Designing a minibinder against an Actinomycetes DUF3052 domain-containing protein

Target sequence: MSDTELAARLDLSAGQVVLEIGWDEDADDDLRASIEAVIEGDLVDEDYDDVADVVLLWARDEDGDLTDALMDASSPLDDGGVIWLLTPKTARPGHIEPSDVSEAAKTAGLTLNKPVAISSDWTAMKLVPPKR

Starting binder, 73 residues: SSGYERAYRYYYREYRFIRPIYRFLYFFILYNGDELPDPVYRFLRRLLFPIYKILAPYRRLYRFYYRLWEASQ

Predicted structure:
């Protein structure tokens, strides 16, 4: 997938700050490198002292309460920011059932968009905080 | 089972103590936000960030030591 296609599918652009939460050795390193190329910068981690335009959240079934993870991911977002949730695909360890993702998003007050194809091993879903 | 287990239990305990405060504020804003004057709403929304900044290190540390303990079993 080209960087132009990735940018369009994830609605990413140069200069955005992307905060990464939940990284582990199972993360898709090619995807991470492509995101960094699109935003023209490094992913920041939770030591970052300011708000982010996007939170990239890696979540597996064994990571614990998904609702709590989504609430945590919402707090460092700037106004108009979104969460990109990455969960393992069905055949992989740590897969989270779509109904559990939908329920966690609903409980956290987030709008869950349809999955976007950007990784062979991970499903990507956009979550949008409520306006006010 | 002593060093790593004690570490993750310590950080999990601190995380679990702070967690209800964060959840209360988050859900209070979610369910009552539309009724709040704009300055109050913005203030409460701003409070979520510093509480998150306290929570996040404890969550990362308890997970780190939990994985070390698990690997040592």
């Amino acid at each position: 997938m080209s960087d132009t296609e990735l940018a369009a599918r994830l609605d990413l652009s140069a200069g955005q700050v992307v905060l990464e939460i939940g990284w582990d050795e199972d993360a898709d390193d090619d995807l991470r490198a492509s995101i960094e190329a699109v935003i023209e910068g490094d992913l920041v981690d939770e030591d970052y002292d300011d708000v982010a335009d996007v939170v990239l959240l890696w979540a597996r079934d064994e990571d614990g309460d998904l609702t709590d993870a989504l609430m945590d991911a919402s707090s460092p977002l700037d106004d108009g920011g979104v969460i990109w949730l990455l969960t393992p695909k069905t055949a992989r360890p740590g897969h989270i059932e779509p109904s559990d993702v939908s329920e966690a998003a609903k409980t956290a007050g987030l709008t869950l968009n349809k999955p976007v194809a950007i990784s062979s091993d991970w499903t990507a879903m956009k979550l949008v905080p409520p306006k006010r | 089972s002593s060093g790593y287990e004690r570490a993750y239990r310590y950080y999990y305990r601190e995380y679990r103590f702070i967690r209800p405060i964060y959840r209360f504020l988050y859900f209070f804003i979610l369910y009552n936000g539309d009724e709040l004057p704009d300055p109050v709403y913005r203030f409460l929304r701003r409070l979520l960030f510093p509480i998150y900044k306290i929570l996040a290190p404890y969550r990362r540390l308890y997970r780190f030591y939990y994985r070390l303990w698990e690997a040592s079993q």

The site on this DUF3052 protein is rich in acidic residues, including E46, D47, D68 and D72, while M71, P76 and A108 offer nonpolar surface. The binder meets it with two helices, and the region around their connecting loop reaches target R132. All structures and effects on binding described here come from modelling and a computed interface score, not from experiments.

Each round tests one edit against the reference, the best design so far, which is initially the starting binder.

Problem: What does R23K, in binder helix 1, do?

Solution: It is predicted to be neutral, so the reference stays. Lysine keeps the salt bridge to target D68 and the contact with target M71. It loses the bridge to target D65, which appears dispensable.

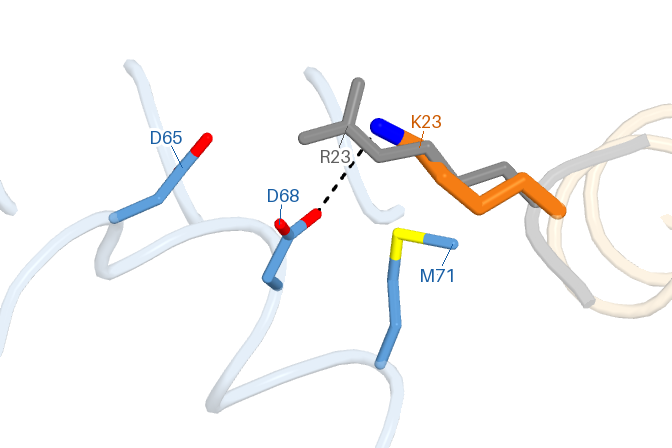
R23K beside target D65, D68 and M71, with the old side chain gray, the new one orange and target residues blue. Dashes in these pictures mark polar contacts in a single prediction; a bond that most other predictions lack is treated as absent in the text.

Problem: How does L30M, further along helix 1, fare?

Solution: Predicted affinity holds level, and leucine stays. The side chain trades target G109 for P130. Elsewhere, binder Y31 and R45 gain hydrogen bonds to the target backbone and binder R23 loses a salt bridge, with no net benefit.

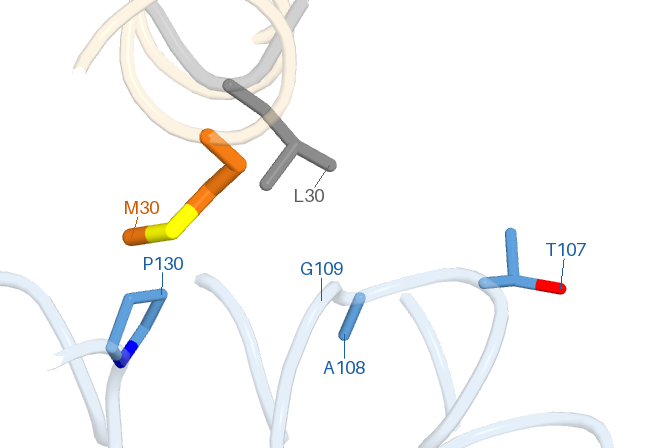
L30M with target T107, A108, G109 and P130.

Problem: What follows from Y52F in helix 2?

Solution: The variant is a poorer predicted binder and is dropped. Phenylalanine still lies against target E46, D72, S75 and P76, and also reaches I21, but cannot hydrogen-bond to E46. The missing hydroxyl probably accounts for the decline.

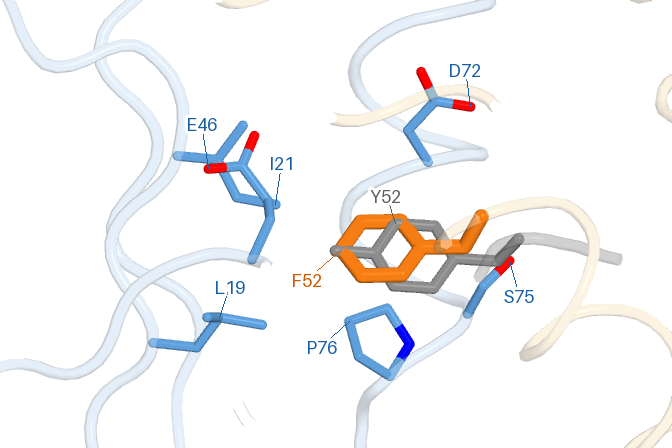
Y52F among target I21, E46, D72, S75 and P76.

Problem: What is the effect of L36E, in the binder's loop?

Solution: Predicted affinity falls steeply, so leucine remains. Its backbone hydrogen-bonds to target R132, whereas the variant cannot be reliably placed on the target, leaving no contacts to compare. Extra negative charge might disturb the loop or disfavor this acidic target.

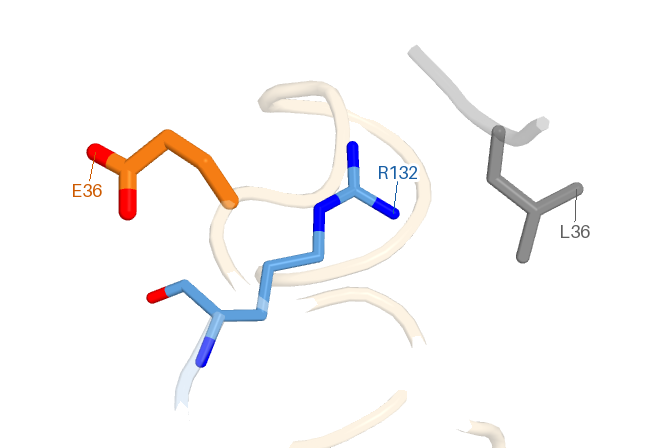
L36E near target R132, with the variant overlaid on the reference's pose.

Problem: How does K53H, in helix 2, compare with the reference?

Solution: It is far inferior by the score and is discarded. Lysine hydrogen-bonds to the backbone of target E46 and Y48, while histidine only grazes them and D49. This acidic loop seems to suit a long, positively charged donor.

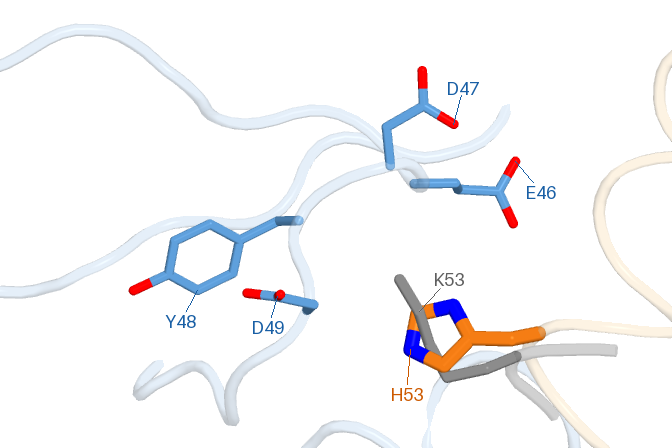
K53H beside target E46, D47, Y48 and D49.

Problem: What happens with Y26F in helix 1?

Solution: Predicted affinity is about the same, and tyrosine stays. The ring still rests on target M71 and A108 and adds S74, but the hydrogen bond to the A108 backbone disappears. Here the ring seems to matter more than the hydroxyl.

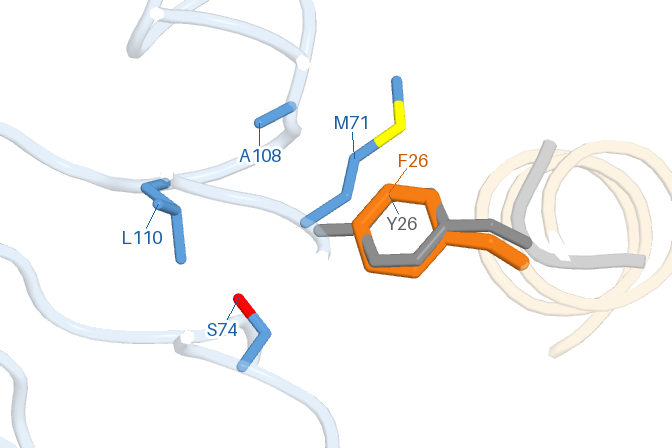
Y26F with target M71, S74, A108 and L110.

Problem: What does Y41Q, in helix 2, do?

Solution: The variant is an equivalent predicted binder and is not adopted. Glutamine lies against target R132, as tyrosine does. Binder G33 and L36 lose their backbone hydrogen bonds to R132, which suggests that losing the L36 bond would not alone explain the L36E round.

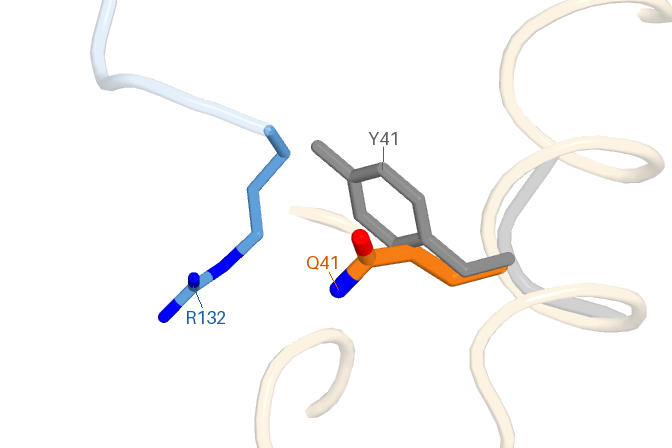
Y41Q next to target R132.

Problem: How does R63K, late in helix 2, fare?

Solution: Predicted affinity rises, and this design becomes the reference. Lysine keeps the hydrogen bond to the backbone of target D63 but gives up arginine's packing there, and binder R19 loses a hydrogen bond to target D68. These contacts do not explain the gain.

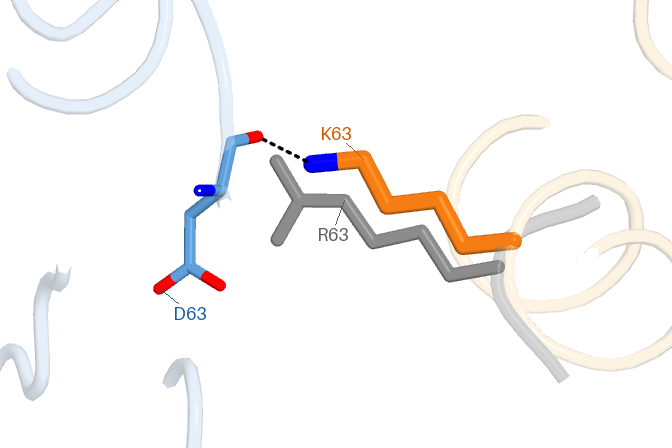
R63K next to target D63.

Problem: What follows from F27K in helix 1?

Solution: The edit is predicted to be deleterious and is left behind. Phenylalanine covers target M71 and T107, whereas lysine merely brushes M71. Lost packing, a charge beside nonpolar surface, or both could be responsible.

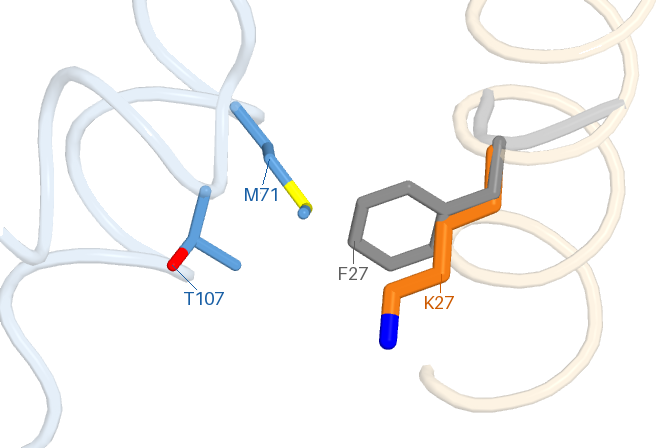
F27K with target M71 and T107.

Problem: What is the effect of Y22H in helix 1?

Solution: The variant is a better predicted binder, so Y22H joins R63K in the reference. Histidine retains the contact with target M71 and the hydrogen bond to S75, while shedding tyrosine's bond to the M71 backbone and its packing against S75. A smaller polar ring may fit more comfortably, though no new contact accounts for the gain.

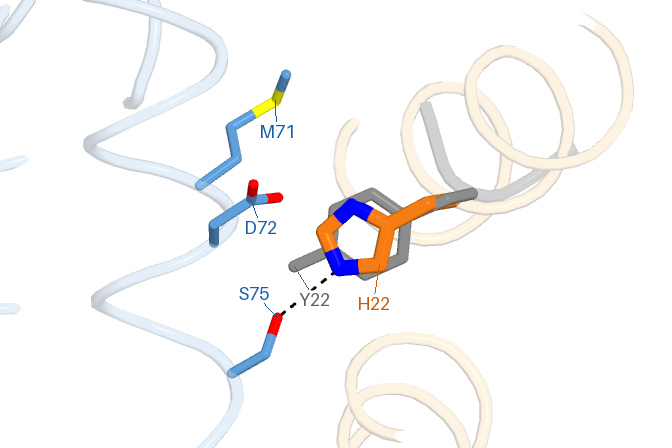
Y22H beside target M71, D72 and S75.

Problem: What happens with D38Q, early in helix 2?

Solution: It ties by the score, leaving the reference unchanged. The salt bridge with target R132 gives way to a hydrogen bond to that residue's backbone. Binder D34 now pairs with R132, which may compensate.

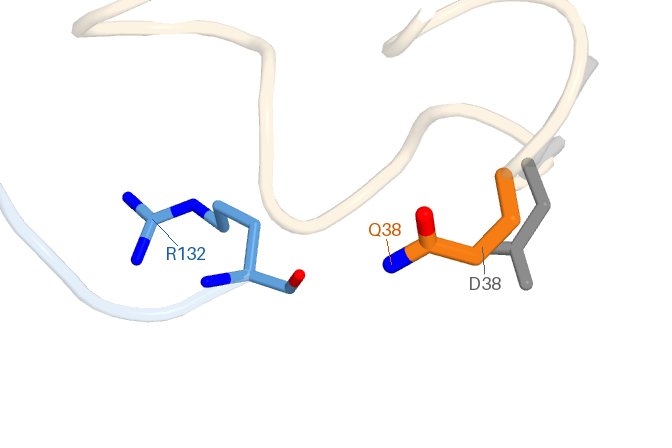
D38Q near target R132.

Problem: How does D38T, at the same position, fare?

Solution: It is predicted to be neutral and is not kept. Threonine makes no lasting contact with the target, so the bridge to target R132 looks nonessential.

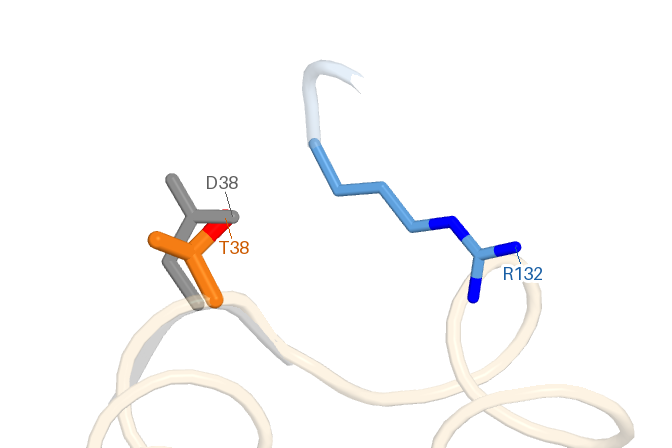
D38T near target R132.

Problem: What does D38N do there?

Solution: The variant is expected to be a much weaker binder and is rejected. Asparagine hardly reaches target R132, and binder F27 loses touch with target T107, although salt bridges form elsewhere. Since glutamine and threonine give up the same bridge to R132 harmlessly, the contacts offer no clear explanation.

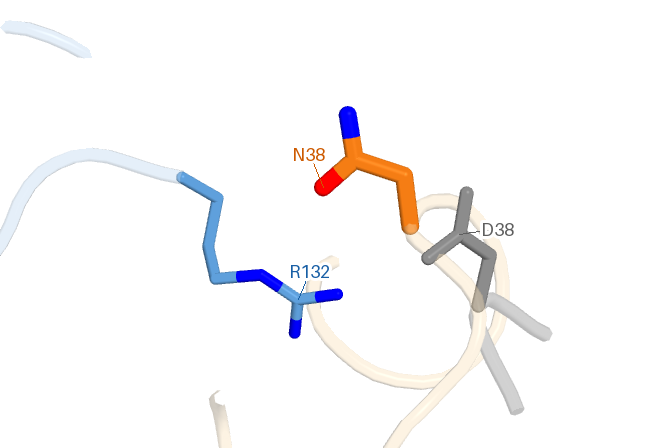
D38N near target R132.

Problem: How does F27N, in helix 1, compare with the reference?

Solution: Predicted affinity scarcely moves, and phenylalanine stays. Asparagine loses target T107 and only skims M71, much as lysine does, while binder R23 gains a bridge to target D65. Lost packing alone thus seems not to explain F27K. Charge may, although the reference has changed between the two rounds.

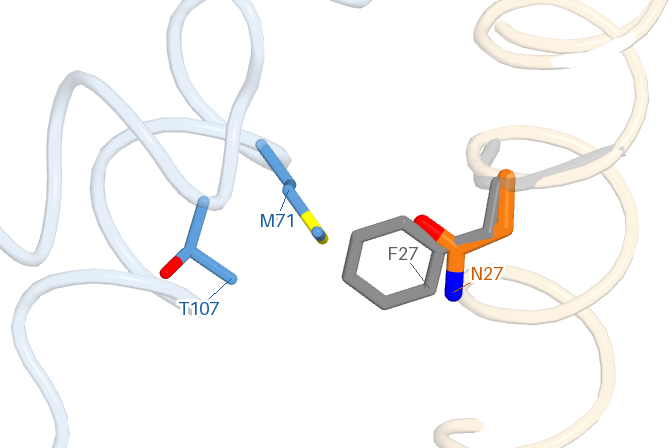
F27N with target M71 and T107.

Problem: What follows from F49L in helix 2?

Solution: The variant is a comparable predicted binder, and the reference stands. Leucine keeps target P76 but loses D50 and V51. New hydrogen bonds from binder R45 to the backbone of target S75 and L77 may make up the difference.

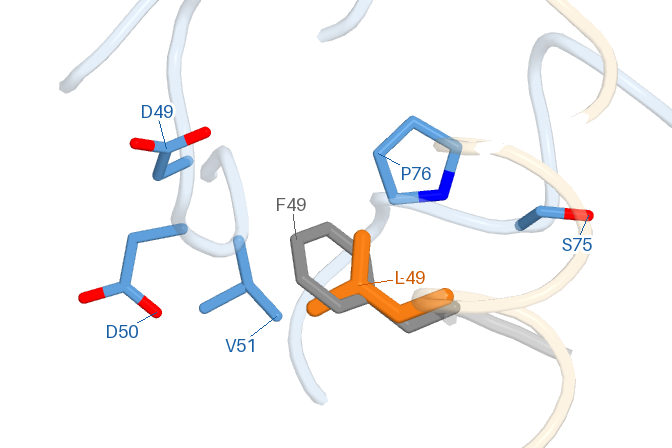
F49L among target D49, D50, V51, S75 and P76.

Problem: What is the effect of L30S in helix 1?

Solution: It is level by the score and is not carried forward. Serine has little of leucine's contact with target G109, and binder Y26 gains a hydrogen bond to target S74. Together with L30M, this points to a tolerant position.

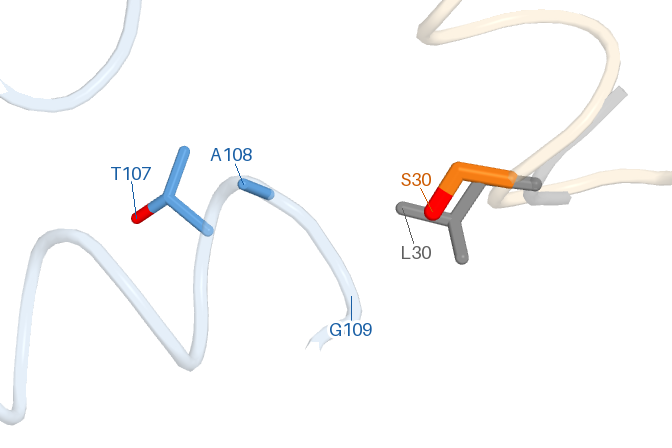
L30S with target T107, A108 and G109.

Problem: What happens with L48A in helix 2?

Solution: Predicted affinity falls sharply, so leucine stays. It sits against target S75, which alanine scarcely reaches. Helix 1 contacts also change: binder H22 loses target M71, and binder R19 loses its packing against target D68 and its bridge to D72, although binder R23 gains bonds to both. Leucine's bulk may help hold the two helices in position.

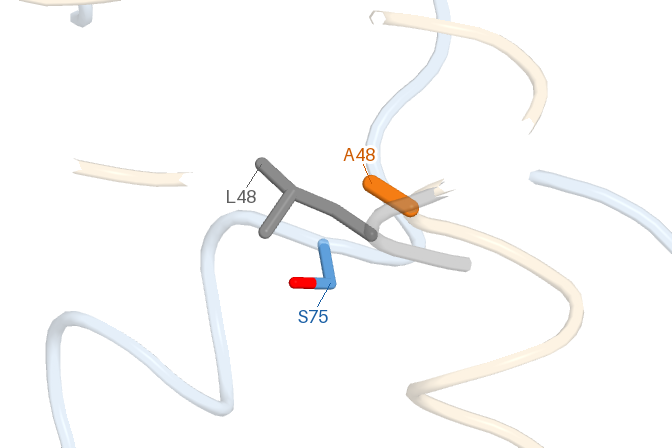
L48A next to target S75.

The best design overall carries Y22H and R63K. It is a far better predicted binder than the start, and its interface is modelled with confidence.

Final sequence: SSGYERAYRYYYREYRFIRPIHRFLYFFILYNGDELPDPVYRFLRRLLFPIYKILAPYRRLYKFYYRLWEASQ

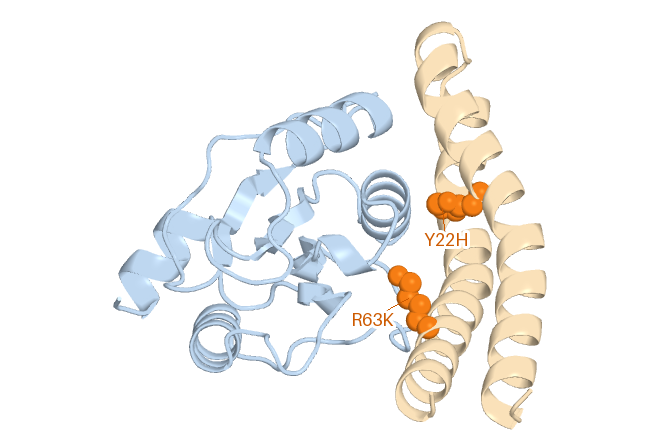
The final complex, with the target pale blue, the binder pale orange and the side chains of binder H22 and K63 as orange spheres.

The predictions favor a binder that meets this target's acidic surface with positive side chains. Binder R19, R23, R59, R60 and R67 form salt bridges, though of these only R23 is tested. Lysine is preferred to histidine at binder position 53 and to arginine at 63, and in both places it donates hydrogen bonds to the target backbone.

Around target M71, S75 and P76, the predictions favor a binder with histidine at 22, the bulk of leucine at 48, and tyrosine at 52, whose hydroxyl reaches target E46. Either tyrosine or phenylalanine serves at binder position 26, and positions 30, 41 and 49 tolerate the replacements tried. The binder edits to avoid, for predicted affinity, are glutamate at 36, asparagine at 38, alanine at 48 and histidine at 53, and to a lesser degree lysine at 27 and phenylalanine at 52.